# Redesigning an antibody Fv against the glucitol operon activator protein

The target is the glucitol operon activator protein of Escherichia coli: MVSALITVAVIAWCAQLALGGWQISRFNRAFDTLCQQGRVGVGRSSGRFKPRVVVAIALDDQQRIVDTLFMKGLTVFARPQKIPAITGMHAGDLQPDVIFPHDPLSQNALSLALKLKRG

The starting Fv, with its heavy chain (HC) and light chain (LC) each numbered sequentially: VH: QVQLVESGGGVVRPGRSLRLSCAASGFTFRLFGMNWVRQAPGKGLEWVAYISAGTGKKYYRDSVKGRFTISRDDSKNTLYLQMNSLRTEDTAVYYCAREGIEISSSGGISEVMDVWGLGTTVTVSS VL: DIVMTQSPLSLSVTPGEPASISCRSSQSLVNDYGNNRLDWYLQKPGHSPQLLIYLASERFSGVPDRFSGSGSGTEYTLKISRVEAEDVGVYYCMQNLEFPFTFGQGTKLEIK

Folding the sequences together gives this model.
Amino acid sequence: MVSALITVAVIAWCAQLALGGWQISRFNRAFDTLCQQGRVGVGRSSGRFKPRVVVAIALDDQQRIVDTLFMKGLTVFARPQKIPAITGMHAGDLQPDVIFPHDPLSQNALSLALKLKRG
Amino acid sequence: QVQLVESGGGVVRPGRSLRLSCAASGFTFRLFGMNWVRQAPGKGLEWVAYISAGTGKKYYRDSVKGRFTISRDDSKNTLYLQMNSLRTEDTAVYYCAREGIEISSSGGISEVMDVWGLGTTVTVSS
Amino acid sequence: DIVMTQSPLSLSVTPGEPASISCRSSQSLVNDYGNNRLDWYLQKPGHSPQLLIYLASERFSGVPDRFSGSGSGTEYTLKISRVEAEDVGVYYCMQNLEFPFTFGQGTKLEIK
Repeated sequence: MVSALITVAVIAWCAQLALGGWQISRFNRAFDTLCQQGRVGVGRSSGRFKPRVVVAIALDDQQRIVDTLFMKGLTVFARPQKIPAITGMHAGDLQPDVIFPHDPLSQNALSLALKLKRG
Repeated sequence: QVQLVESGGGVVRPGRSLRLSCAASGFTFRLFGMNWVRQAPGKGLEWVAYISAGTGKKYYRDSVKGRFTISRDDSKNTLYLQMNSLRTEDTAVYYCAREGIEISSSGGISEVMDVWGLGTTVTVSS
Repeated sequence: DIVMTQSPLSLSVTPGEPASISCRSSQSLVNDYGNNRLDWYLQKPGHSPQLLIYLASERFSGVPDRFSGSGSGTEYTLKISRVEAEDVGVYYCMQNLEFPFTFGQGTKLEIK
């Protein structure tokens, strides 16, 4: 009984560590793919007691978005996603409050990603 | 006031053409993908076509491919549907619908048809 | 093309009572990111459609909390906990996993 409970606890702890590592690896692979396509601006947004948001955009020589990366999550199960609706747009034309009308953290993250590209 | 207003519907014979317009106001039109969705009399909704904002990529249902052309003029805030070689089965109310972005509490992204027009009626009859 | 099948096609409900509408897809609606690409729309009599639920379970802005969505894979359900007179209309599920986007046949909700 006691050894079985200890074994289950060790398995659960190892699974938690592996899931965290797997999430970081998935993000790094997606980000590396993004960086191969052009100049990348990154914005990160968080608030007190709010989930973290990361927005990355890859730009071509004409300042058009060729690829995107989005992640918002409170857990290790959050997955990096694309934002196909803004692909092909000129970075200078984007309006974060119009793109993400109901998610202020995503608005802030996109705004920061756009500022880093100008600087 | 976010608004979509369709126009250009009418009664035509099979084989003829019509061009539908969808006038957008109250939002930055060039930042949104756009859809056409139709509804035959007494029937359900049927997606027809989509055009993306940035790249202008176009997608059609198979039954209209080659006959209909979706297009947009961002300077006039107007979406178009050019309908050629019309058939009786194309008889419907045609709606334009805006593609908005929503993000769930769990972080999922969805493109949704968040704003719909009033509809314009196309009747194809001999 | 992904076929969307709704059940029932017509539903008559006493005000204040619950209602449940099923939607079945011919293939899984789960995308590469684990999201269920299933939306619910309501078309009230004489009106254009309006969005109710996105990603199978998320209420759109302004939608009353008596509406709830659930399901995954190929099976989805829209529930109304207490039907009101304003809920009359035709409910459609729609998949937006892949083009062409496809709707269910619609479920007409009426008040007894």

All structures and effects described here come from a prediction model and may not reflect real binding.

## Candidate 1

The substitutions are HC T28->L and HC G54->L. HC T28 grazes target Q95, and HC G54 grazes target T87, G88 and M89. This variant is predicted to bind far worse, so the starting design remains the baseline.

No reliable pose emerges, leaving no contacts to explain the loss. Leucine may be too bulky for the glycine's place, but neither substitution is tested alone.

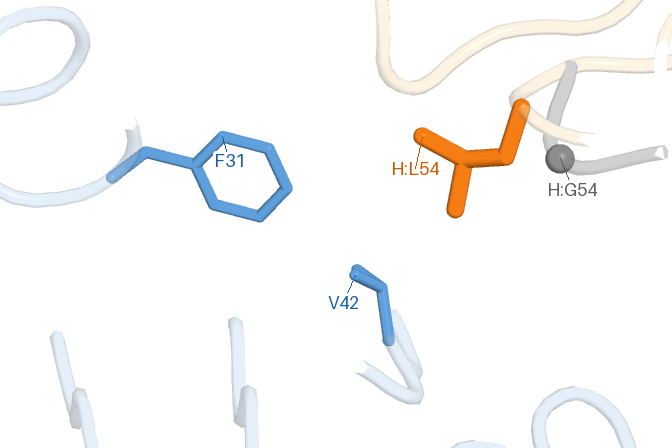
HC G54->L with target F31 and V42, the baseline binder overlaid on the candidate's pose (old side chain gray, new orange, target blue). Throughout, dashed lines are the polar contacts of just the one model drawn; only those that persist from model to model count as bonds in the text.

## Candidate 2

HC T55->G comes with HC I109->L. HC T55 lightly touches target T87 and G88, while HC I109 rests against target F70 and Q81 and makes a backbone hydrogen bond to Q81. The model suggests that the pair probably leaves the Fv less able to bind, and the baseline stands.

HC G55 has no lasting contact. HC L109 keeps the hydrogen bond and packs against target F70 and I83. HC R30 and L31 gain contacts with target D93, and HC A53 with target M89, so the contacts do not readily explain a decline.

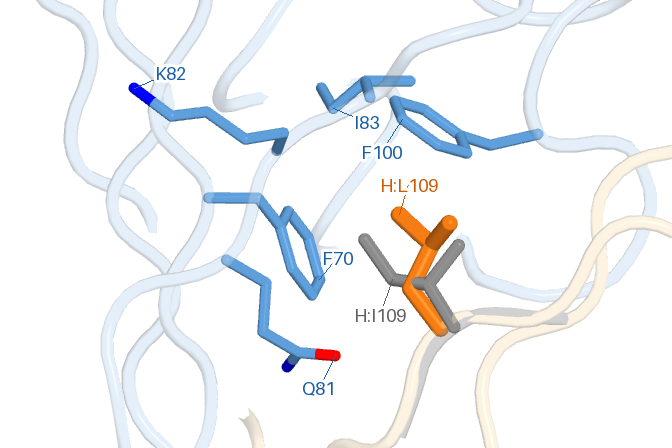
HC I109->L with target F70, Q81, K82, I83 and F100.

## Candidate 3

HC I109->L now comes alone, replacing the CDR-H3 isoleucine that lies on target F70 and Q81. With this substitution, the computed verdict is improved binding, and the candidate becomes the baseline.

The leucine again trades packing on target Q81 for I83 and keeps its backbone hydrogen bond, while HC I103 gains target K72. Leucine branches farther from the backbone, which may suit the hydrophobic F70 and I83 patch. The comparison makes HC T55->G the likely liability in candidate 2.

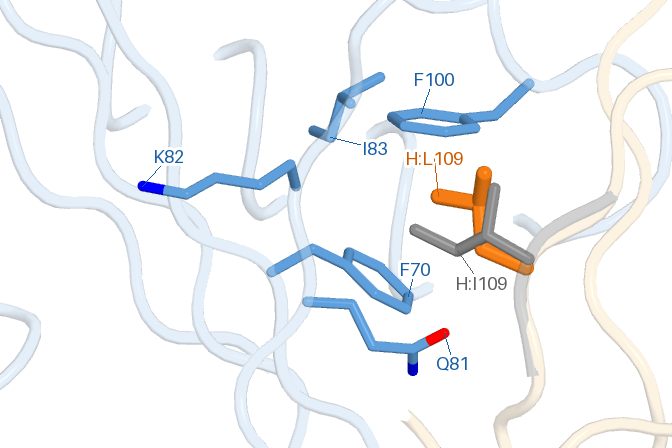
HC I109->L among target F70, Q81, K82, I83 and F100.

## Candidate 4

This candidate combines HC R30->V, A53->Y and E102->Q. HC R30 skims target M89, D93 and Q95, HC A53 skims target A85 and M89, and HC E102 packs against and hydrogen bonds to target H102. The variant is expected to associate far less readily than the baseline and is dropped.

The model cannot place it confidently. Crowding by tyrosine or the removal of charges could be responsible.

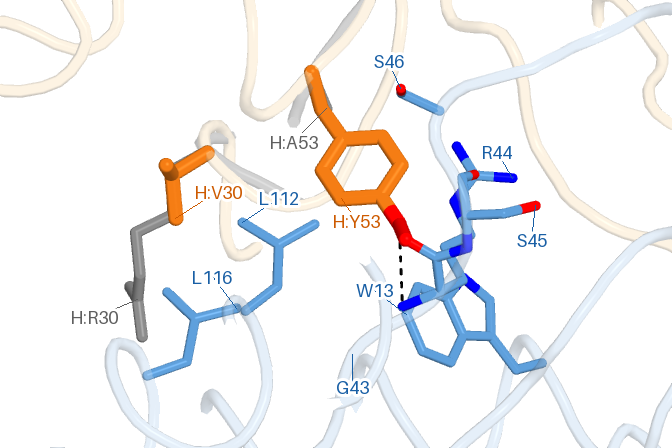
HC A53->Y and R30->V with target W13, G43, R44, S45, S46, L112 and L116, the baseline binder overlaid on the candidate's pose.

## Candidate 5

HC G108->S adds a side chain to a CDR-H3 residue that only brushes target Q81. In short, predicted binding is worse, and the glycine stays.

The serine also just brushes Q81, but contacts shift elsewhere. HC E102 and LC S61 stop packing against target H102, HC E111 gains target P84, and the backbone hydrogen bond to target R79 passes from LC D32 to LC Y33. Glycine may permit a loop shape that serine disfavors.

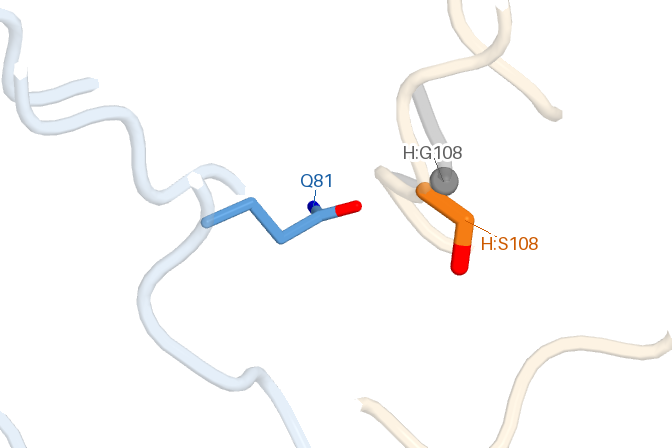
HC G108->S with target Q81.

## Candidate 6

HC L31->Y is paired with HC G54->Q. In the baseline, HC L31 nestles against target M89, Q95, V98 and I99, and HC G54 grazes target T87, G88 and M89. Modelled binding is severely impaired, so neither is kept.

The pose is too uncertain to interpret. Both candidates that enlarge HC G54 fare badly, hinting at limited room, though each carries another substitution.

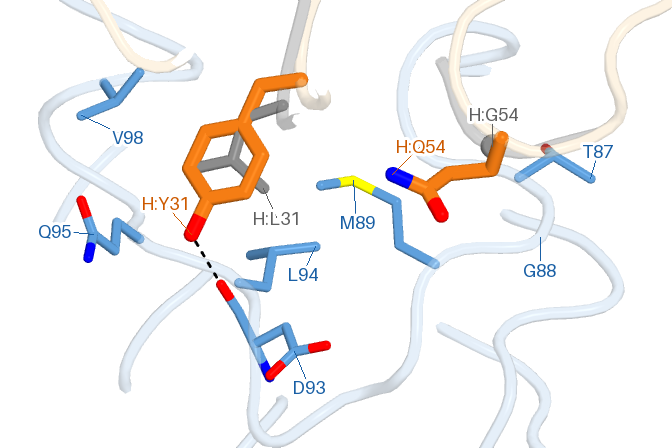
HC L31->Y and G54->Q with target T87, G88, M89, D93, L94, Q95 and V98.

## Candidate 7

The substitutions are HC A53->M, HC S105->Y and LC Y33->D. HC A53 skims target A85 and M89, HC S105 has no persistent contact, and LC Y33 lies against target P80 and Q81. This variant is predicted to bind far worse, and the baseline holds.

No trustworthy pose results. Aromatic rings pack well on proline, so losing LC Y33 is one plausible cause, and crowding at HC 53 is another.

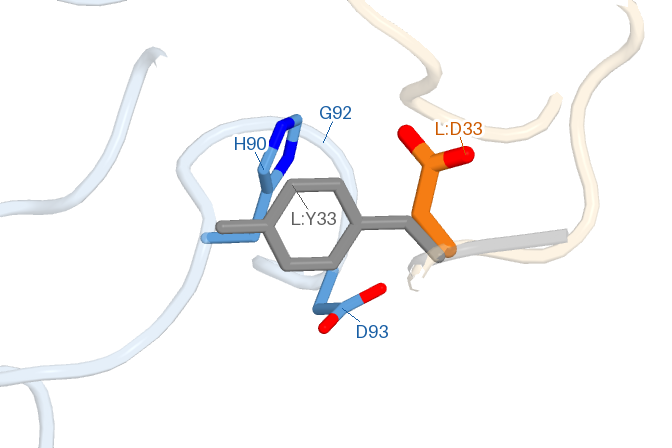
LC Y33->D with target H90, G92 and D93, the baseline binder overlaid on the candidate's pose.

## Candidate 8

HC T28->P comes with LC D32->E. HC T28 barely reaches target Q95, and LC D32 makes a backbone hydrogen bond to target R79. The pair is expected to leave the Fv better able to bind, and both join the baseline.

HC P28 packs against target V98, HC L31 gains target D93, and LC E32 has no stable contact here. Proline may offer a compact nonpolar surface while stiffening CDR-H1, although its contribution is not isolated.

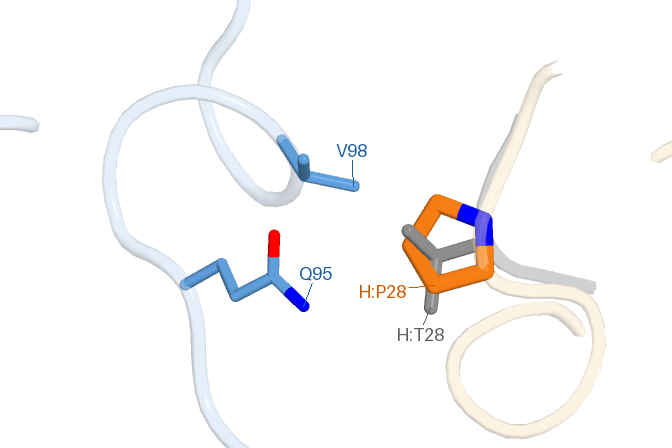
HC T28->P with target Q95 and V98.

## Candidate 9

HC I103->V arrives with LC R37->Q and LC L97->V. HC I103 sits against target F70, K72, F100 and D103, whereas neither LC residue consistently touches the target. The computed verdict is essentially no change in binding, so the baseline stays.

HC V103 keeps the same partners, HC S104 gains a backbone hydrogen bond to target K72, and both LC positions remain out of contact. Valine appears large enough for this site.

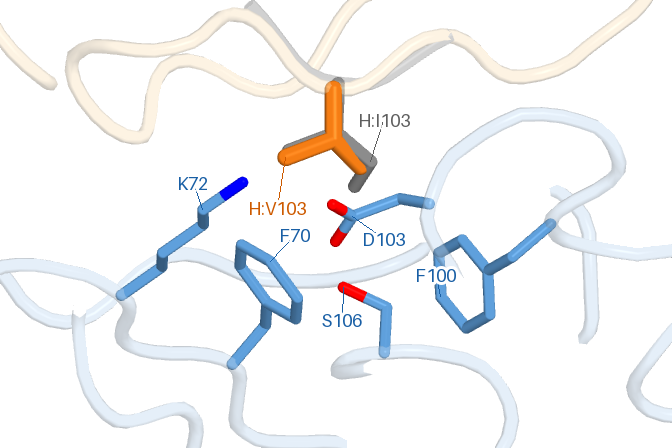
HC I103->V with target F70, K72, F100, D103 and S106.

## Candidate 10

This candidate carries HC L31->Y, HC F32->L and LC N35->H. HC L31 contacts target M89, D93, Q95, V98 and I99, HC F32 rests on V98, and LC N35 hydrogen bonds to target Q81. The variant is modelled as associating far less readily than the baseline and is discarded.

There is no dependable pose to read. HC L31->Y also features in candidate 6, suggesting, without proving, that tyrosine is too large there.

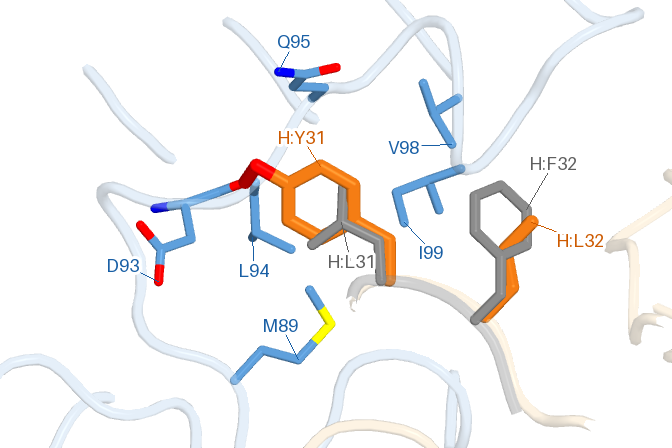
HC L31->Y and F32->L with target M89, D93, L94, Q95, V98 and I99.

## Candidate 11

HC F32->H is combined with HC I103->V. The phenylalanine touches target V98, and the isoleucine touches target F70, K72, F100 and D103. In short, predicted binding is better, and both are carried forward.

The new residues keep the same partners, so contacts do not explain the gain. A smaller, more polar ring may suit HC 32, but candidate 9 changes too much else to rule out a benefit from the valine.

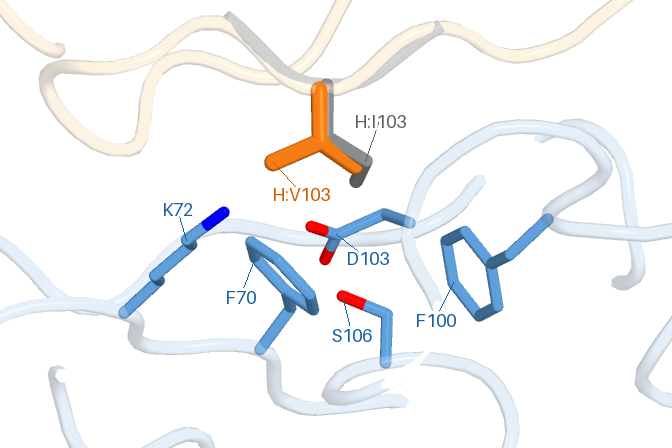
HC I103->V among target F70, K72, F100, D103 and S106.

## Candidate 12

The substitutions are HC E99->A, HC G100->S and LC F60->Y. HC E99 grazes target A85, HC G100 has no regular contact, and LC F60 packs against target H102. Modelled binding is slightly improved, making this the baseline.

LC Y60 still meets target H102, neither new HC residue holds a contact, and HC E111 now packs against target A85. A subtle adjustment of CDR-H3 could contribute, as could the added hydroxyl on the LC ring.

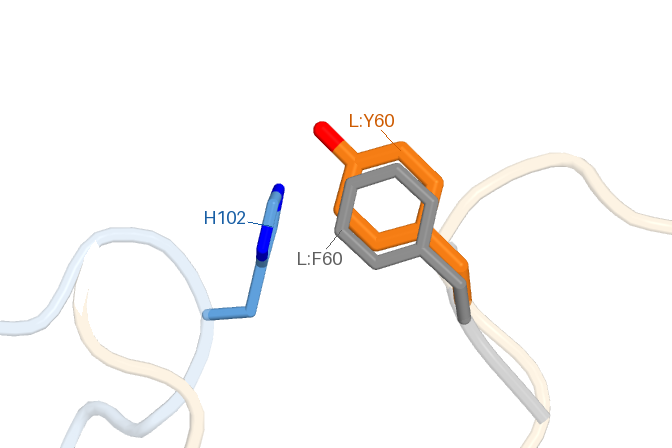
LC F60->Y with target H102.

## Candidate 13

HC S104->G accompanies LC E58->D. HC S104 brushes target K72, and LC E58 has no sustained contact. The pair is expected to leave the Fv about as able to bind, and neither is adopted.

Neither new residue engages the target. HC R30 gains a salt bridge with target D93 and HC L109 packs against target Q81, but HC E111 loses target A85 and LC N35 loses its hydrogen bond to Q81. These changes may cancel.

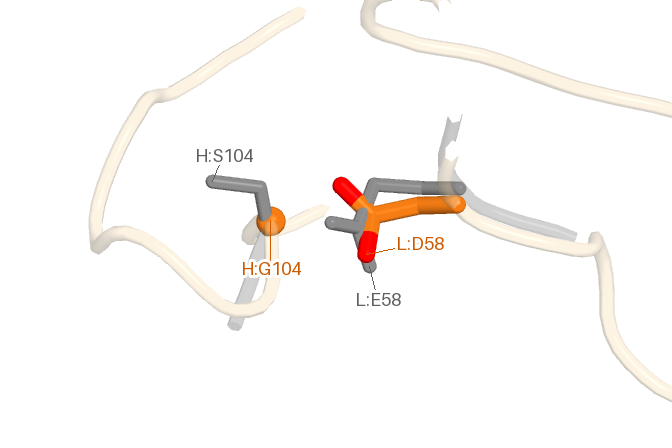
HC S104->G and LC E58->D, with no target residue near enough to draw.

## Candidate 14

HC P28->T, H32->F and V103->I restore starting residues. HC P28 and H32 rest on target V98, and HC V103 on target F70, K72, F100 and D103. The computed verdict is impaired binding, so the baseline is retained.

HC T28 only grazes target Q95 and V98, HC F32 keeps V98, and HC I103 loses target K72, although HC L31 gains target I99. Looser packing may explain the decline, which agrees with candidates 8 and 11.

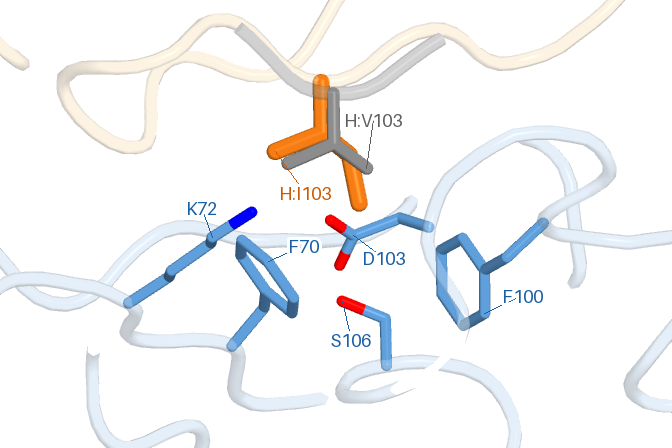
HC V103->I with target F70, K72, F100, D103 and S106.

## What this target wants

The best design is candidate 12, which has a confidently modelled interface and is predicted to bind far better than the start. It carries HC T28->P, F32->H, E99->A, G100->S, I103->V and I109->L, plus LC D32->E and F60->Y.

Its sequence: VH: QVQLVESGGGVVRPGRSLRLSCAASGFPFRLHGMNWVRQAPGKGLEWVAYISAGTGKKYYRDSVKGRFTISRDDSKNTLYLQMNSLRTEDTAVYYCARASIEVSSSGGLSEVMDVWGLGTTVTVSS VL: DIVMTQSPLSLSVTPGEPASISCRSSQSLVNEYGNNRLDWYLQKPGHSPQLLIYLASERYSGVPDRFSGSGSGTEYTLKISRVEAEDVGVYYCMQNLEFPFTFGQGTKLEIK

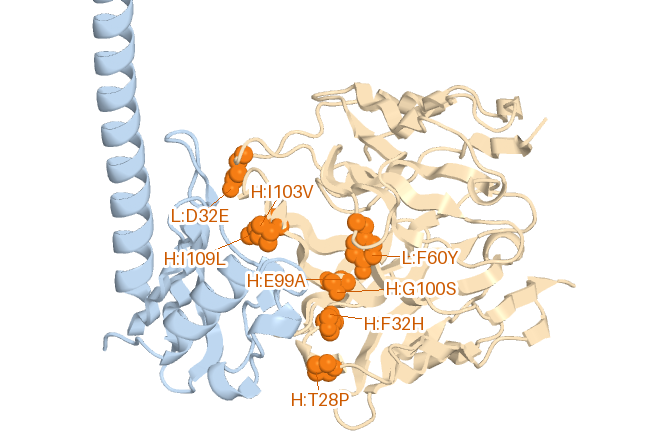
The final complex, with the target pale blue, the binder pale orange and side chains that differ from the start as orange spheres.

The predictions favor aliphatic CDR-H3 side chains around target F70, I83 and F100: leucine at HC 109, the only improvement tested alone, together with HC I101 and V103. They also favor a compact CDR-H1 surface of HC P28, L31 and H32 over target V98.

Polar and aromatic residues complete the modelled interface. HC E102, LC Y60 and LC S61 surround target H102, and LC Y33 covers target P80 and Q81. LC N35 hydrogen bonds to Q81, while backbone hydrogen bonds link HC G107 to Q81 and, in the final model, LC E32 to target R79.

The predictions favor keeping glycine at HC 108 and probably threonine at HC 55. They also argue against tyrosine at HC 31, bulky residues at HC 53 and 54, and aspartate at LC 33, although those warnings rest on combined substitutions.